# Nanobody substitutions at the surface of ATP synthase subunit delta

The nanobody covers a largely helical face of ATP synthase subunit delta from Bacillaceae, where exposed acidic side chains lie beside hydrophobic patches and short loops. All structures and outcomes here come from computation, and none has been tested in the laboratory.

Target sequence: MSKANVAKRYAEALFQIGKEKETLDHLEPELLTVKEVFESNDAFLKYLQHPQVELEKKKQLLRTAFDGFSSDVLNTLSLLVDRHNQAIVPEVIEHFITLKNELQKVAVATVYTVRELTEEEQVSLKKVFVQRLEVKEVKINQVIDSTVLGGVRIKIGNTVYDGTLKGKLDRLERQIVTAN

Starting nanobody: QVQLVESGGGSVQAGGSLRLSCAASGRTSSIFLMAWFRQAPGKERENVAVIYSPVKYTYYAESVKGRFTISRDNAKNTVYLQMNSLKPEDTAVYYCAAKERRKNYDDPPPEYKYWGQGTQVTVSS

Backbone model:
Amino acid sequence: MSKANVAKRYAEALFQIGKEKETLDHLEPELLTVKEVFESNDAFLKYLQHPQVELEKKKQLLRTAFDGFSSDVLNTLSLLVDRHNQAIVPEVIEHFITLKNELQKVAVATVYTVRELTEEEQVSLKKVFVQRLEVKEVKINQVIDSTVLGGVRIKIGNTVYDGTLKGKLDRLERQIVTAN
Amino acid sequence: QVQLVESGGGSVQAGGSLRLSCAASGRTSSIFLMAWFRQAPGKERENVAVIYSPVKYTYYAESVKGRFTISRDNAKNTVYLQMNSLKPEDTAVYYCAAKERRKNYDDPPPEYKYWGQGTQVTVSS
């Protein structure tokens, strides 16, 4: 079984628990914090993977670092450590968030521009894509990218709206900015 | 934007102790972790210790583990590095650094965006 399939199975199990307990909204911020910890410095994962560190000490690290987090989160992390799958924790969390967004009709738009969007521009962009995608909410992820000079690139799922696609971009630019 | 200011450096004999401070100011609520780095003459800058903001986790380089302690005073937005049992090999310019929390879960991991000007620590034989 591939690492991606293993991560998917853990995410689905945790997601189902969160659905049944109606705790999805409580679990998400905790999971995002866990992901940030795993990805911010190699040392946390290296400790969890270290063959000379006793399993109970690895679990104690999790309980101490994430003190006060949901037992479902802590138990999921402990299971991943038990199975030597701690390296896939970020992927588990990404898949969980994808499942939650799908259930709640939330789309994530990654917007590549040469400058940050204003609050007004973000609101207008969200309104356009809420209508276009027929979802309840759009969350904007901004990426400053100098290679998109004079334009904007928007990625939603596997679909990319490129600045070179004039017809689609003209409508968006009228609602965000009058000129670049 | 965030400003970081180190203090507490100086000269000490081997076996002595020093306590470095890093005061953060500005929009500090965006900071996810703070770290101490050091750079000895002729060597690359290296990470010495890290402290995370939202969780109870600290990291230490193997060369300082057991001798250095990183801690935080949230009320003062200040991070400390207590350096005990100092060795001549600890001689370096010590830098405070910080990473911001990413805006979205699928952003690439952030880099150390904010750096202090550094404080000299000299440990004589």

Residues are numbered sequentially along each chain, without an antibody numbering scheme. Each mutant is built on and compared with the template, the best design up to that point. Substitutions are always in the binder.

## 1. Y52D

Y52, in CDR2, rests against target V37 and S40. Replacing it with aspartate is predicted to weaken binding greatly, and the template is retained. The mutant has no reliable pose. A short, charged side chain probably cannot cover the valine as the ring does.

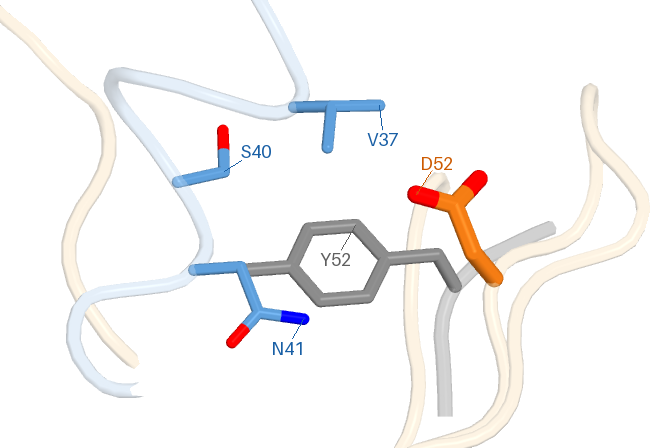
Y52D beside target V37, S40 and N41, with the old side chain gray, the new one orange and target residues blue. Throughout, dashed lines are the polar contacts of just the one model drawn; the text follows the consensus of the predictions, so the two can differ.

## 2. Y105F

Y105, in CDR3, packs against target L32, E94 and I97 and forms a backbone hydrogen bond with target K35. With phenylalanine, predicted binding is essentially unchanged, so tyrosine stays. F105 loses the L32 contact but keeps the others, suggesting that the hydroxyl contributes little.

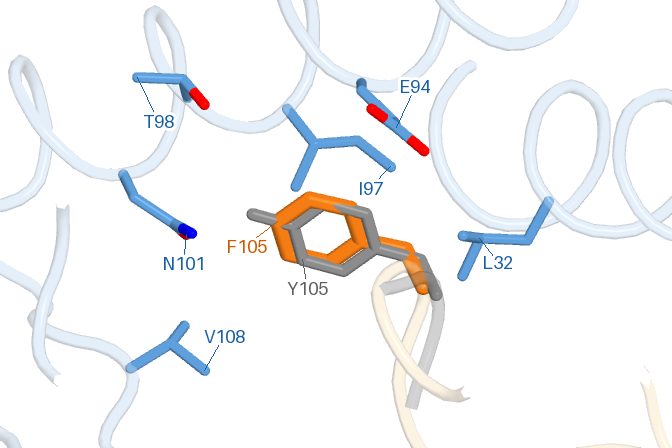
Y105F with target L32, E94 and I97.

## 3. N104H and D107F

Neither N104 nor D107, both in CDR3, touches the target consistently. The double mutant is superior by the score and becomes the template. H104 packs against target V108 and N141 and hydrogen-bonds to the latter, while F107 lies on target T110 and V143. The rings extend the interface onto the target's strands, which plausibly outweighs a lost salt bridge between binder R102 and target E36. Their separate contributions are unresolved.

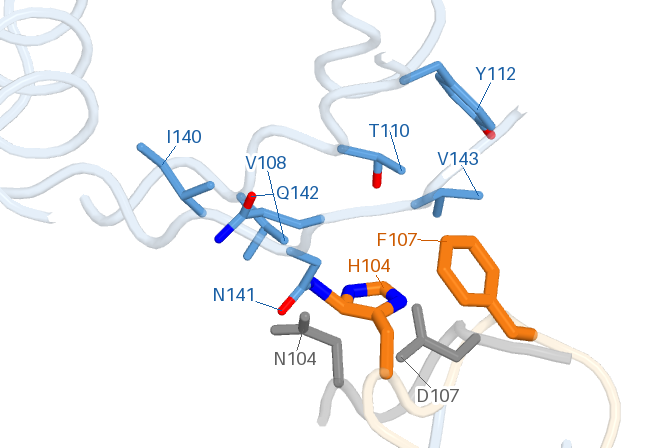
N104H and D107F with target V108, T110, N141 and V143.

## 4. Y52K and K56W

In CDR2, Y52 touches target V37, while K56 makes a backbone hydrogen bond with target A65 and a salt bridge with target D67. Predicted binding is sharply reduced, and the pair is discarded. No dependable pose emerges. Losing the ring at 52 may suffice, as in mutant 1, although tryptophan also removes the charge that pairs with D67.

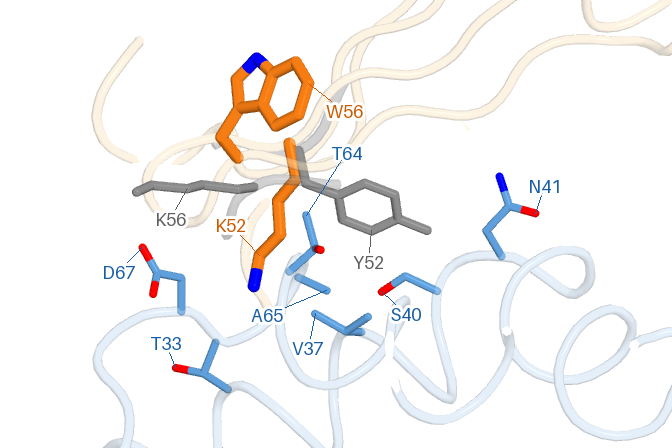
Y52K and K56W, overlaid on the template's pose, with target V37, S40, A65 and D67.

## 5. P54K and H104N

P54, in CDR2, touches target T33, and H104 contacts target V108 and N141. The mutant is about level by the score, leaving the template in place. K54 finds no lasting partner and N104 keeps only packing on N141, but binder Y52 gains a hydrogen bond to target S40 and binder R102 regains its salt bridge with target E36. These shifts may offset the losses.

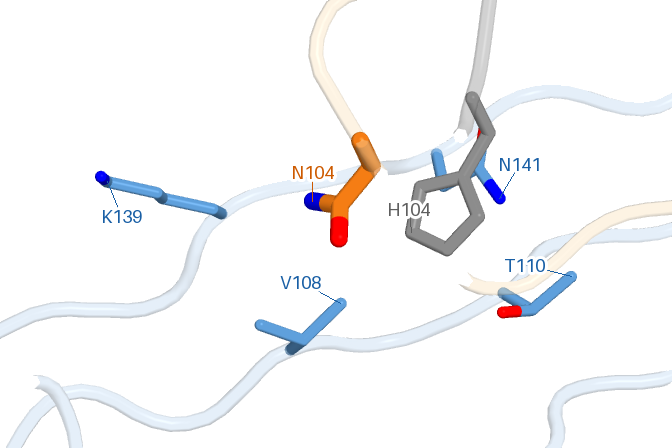
H104N with target V108, K139 and N141.

## 6. Y59R and F107V

Y59, in CDR2, lies against target A43, and F107 covers target T110 and V143. Together the substitutions are predicted to weaken binding severely, and neither is kept. The complex cannot be modelled with confidence. Both remove an aromatic ring from an uncharged patch, and either could be responsible.

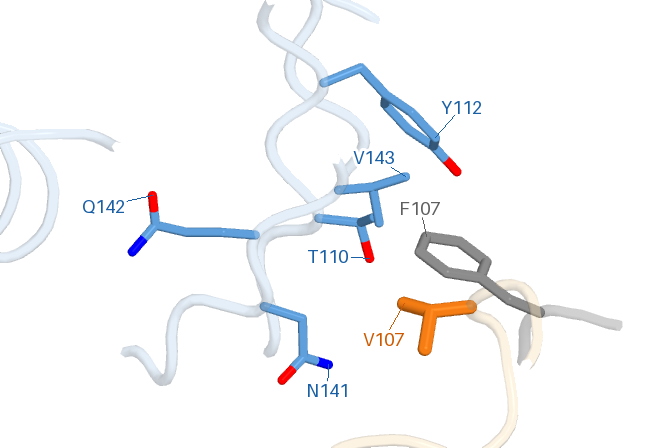
F107V with target T110, N141 and V143.

## 7. Y105V

Y105 packs against target L32, K35, E94 and I97, with a backbone hydrogen bond to K35. The valine mutant is inferior by the score and is set aside. V105 still touches K35, E94 and I97, but the L32 contact and the hydrogen bond disappear. The smaller side chain seems to fit less well in this template.

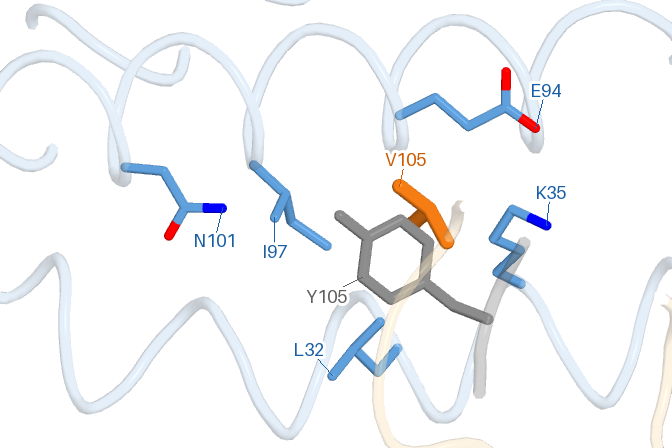
Y105V with target L32, K35, E94 and I97.

## 8. P54G and Y105V

The same valine substitution is now combined with glycine in place of P54, which touches target T33. Predicted binding is improved, and both substitutions enter the template. V105 makes the same contacts as in mutant 7, G54 only grazes target F69, and binder Y52 hydrogen-bonds to target S40 and N41. Since the two mutants differ only at 54, glycine accounts for the gain in this background. Its flexible backbone may let CDR2 settle more closely.

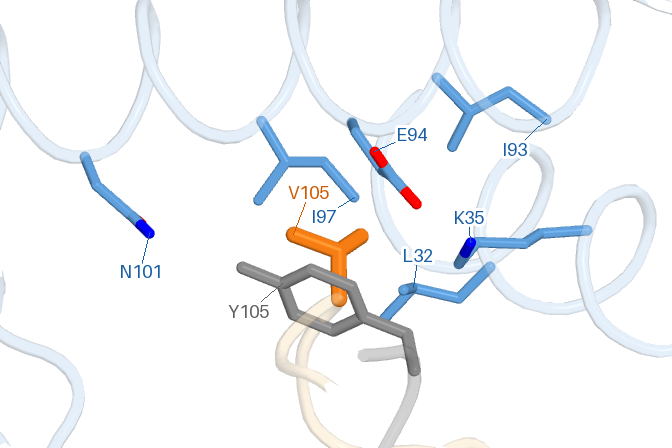
Y105V with target K35, E94 and I97.

## 9. L33K and Y57L

L33, in CDR1, brushes target E36 and S40, and Y57, in CDR2, packs against target F44 and L61. The mutant is predicted to weaken binding and is not adopted. K33 forms no salt bridge with E36. L57 touches target V37, F44 and A65 but not L61, and binder Y52 and Y59 also lose contacts. A shallower fit at 57 may unsettle CDR2, though the lysine could share the blame.

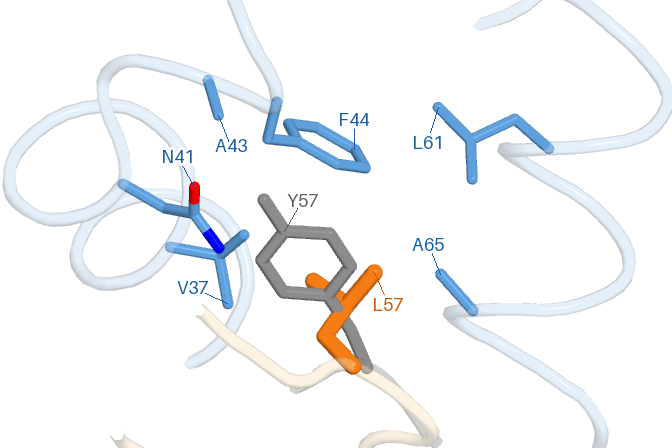
Y57L with target V37, F44, L61 and A65.

## 10. K56I and D106S

K56 contacts target A65 and pairs with target D67, while D106, in CDR3, hydrogen-bonds to target T110. Predicted binding is reduced, so the template stands. I56 keeps the backbone hydrogen bond to A65 and touches target T64, and S106 packs against target V108. The D67 salt bridge and T110 hydrogen bond are gone, as is a salt bridge between binder K99 and target E36. The new contacts apparently do not repay these polar losses.

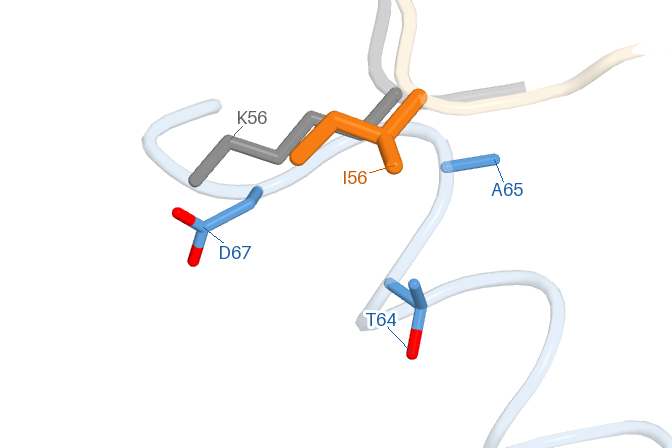
K56I with target T64, A65 and D67.

## 11. L33I and Y59L

L33 lightly touches target E36 and S40, and Y59 packs against target N41 and A43. Predicted binding is about the same, and the mutant is not carried forward. I33 behaves like the leucine, while L59 retains only N41. An aromatic ring therefore seems dispensable at 59.

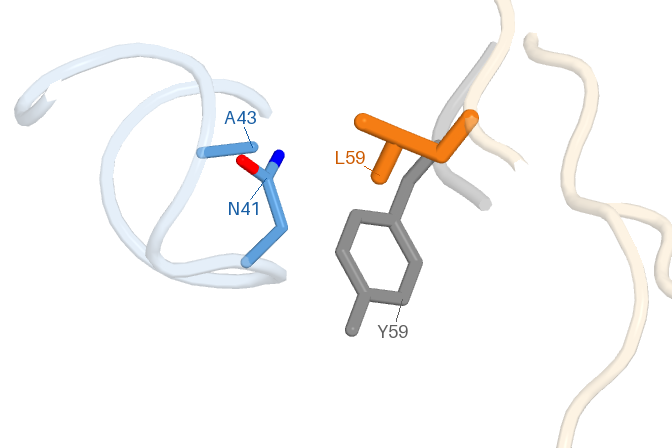
Y59L with target N41 and A43.

## 12. K56S and V105Y

K56 pairs with target D67, and V105 sits against target K35, E94 and I97. This combination is inferior by the score and is dropped. S56 preserves the backbone hydrogen bond to target A65 but loses the salt bridge. Y105 adds a hydrogen bond to target T98, while binder R102 loses its packing on target L32 and K35. The missing lysine is a likely cause, echoing mutant 10, but its effect is not isolated.

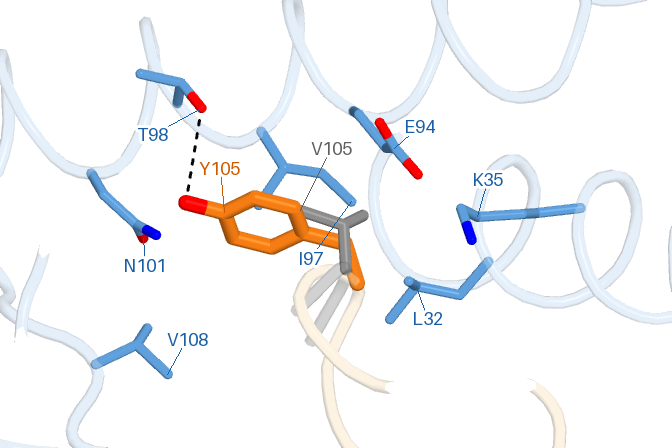
V105Y with target K35, E94, I97 and T98.

## 13. Y52T and P108V

Y52 packs against target V37 and hydrogen-bonds to target S40 and N41, whereas P108, in CDR3, has no persistent contact. The mutant is far inferior by the score, and the template is kept. Its placement on the target is uncertain. Threonine offers a hydroxyl but probably lacks tyrosine's reach and surface, and removing the proline might also disturb CDR3.

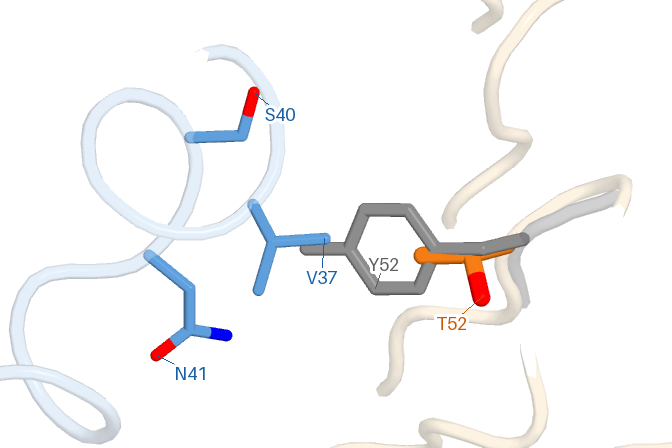
Y52T with target V37, S40 and N41.

## 14. F32A

F32, in CDR1, lies against target T33 and E36. Alanine is predicted to strengthen binding, and this mutant becomes the template. A32 makes no stable contact, but binder R102 now packs against E36. The bulky ring may have crowded a glutamate that is better served by a basic partner.

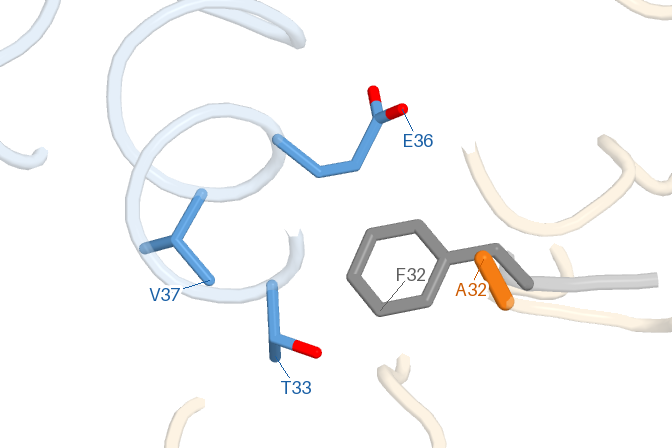
F32A with target T33, E36 and V37.

## 15. R102K and P109L

In CDR3, R102 packs against target L32, K35 and E36 and forms salt bridges with target E36 and E39, despite the like charge of K35 nearby. P109 has no regular partner. Predicted binding is reduced, and both substitutions are rejected. K102 only skims target L32 and N141, and L109 gains no steady contact. Lysine keeps the charge but loses the salt bridges, suggesting that arginine's longer, forked side chain matters, although a change in loop shape from P109L may contribute.

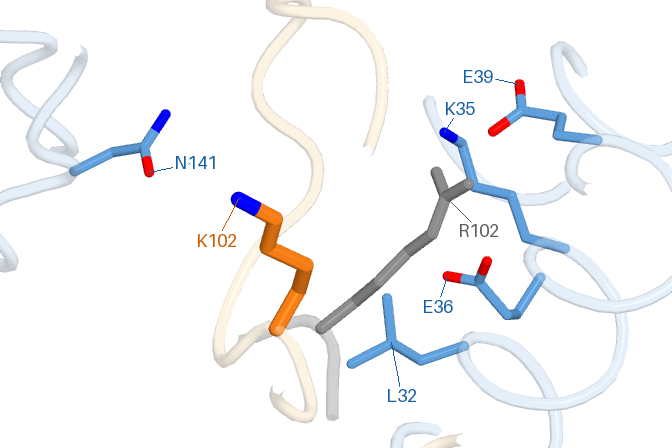
R102K with target L32, K35, E36 and E39.

## The resulting design

The best design is mutant 14, which carries F32A, P54G, N104H, Y105V and D107F. It is far superior to the starting nanobody by the score, and its interface is predicted with confidence.

Final nanobody: QVQLVESGGGSVQAGGSLRLSCAASGRTSSIALMAWFRQAPGKERENVAVIYSGVKYTYYAESVKGRFTISRDNAKNTVYLQMNSLKPEDTAVYYCAAKERRKHVDFPPPEYKYWGQGTQVTVSS

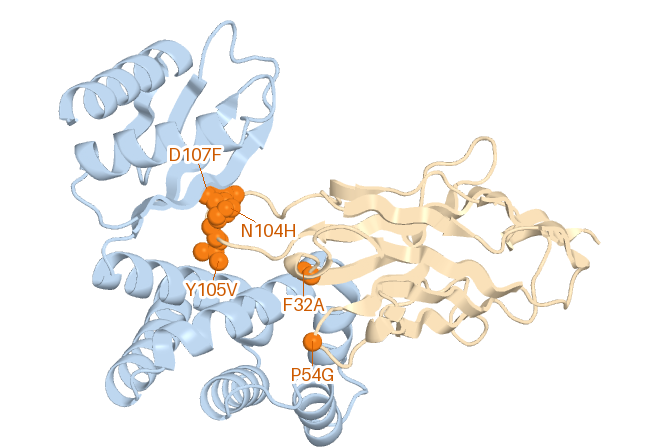
The final complex, with the target pale blue, the binder pale orange and side chains that differ from the start as orange spheres.

## What the predictions favor

The predictions favor hydrophobic and aromatic side chains in CDR2 on the target's helical face. Binder Y52 covers target V37 and hydrogen-bonds to target S40 and N41, and every mutant lacking it loses a reliable pose. Binder V55 and Y57 extend this packing to target F66, F44 and L61. Position 59 appears to tolerate leucine.

The target's acidic residues favor basic partners: binder K56 for D67, K99 for E36, R102 for E36 and E39, and K113 for E116. Mutants replacing K56 or R102 all fare worse, though each carries a second substitution.

In CDR3, the pair H104 and F107 is favored near the target's strands, although only H104 retains steady contacts in the final model, with target V108 and N141. Position 105 suits a hydrophobic side chain against target E94 and I97, with valine favored only alongside G54.

Small residues are preferred at binder positions 32 and 54, even at the cost of direct contacts. The changes to avoid are replacing Y52, giving up the salt bridges from K56 and R102, and restoring a bulky ring at 32 beside target E36.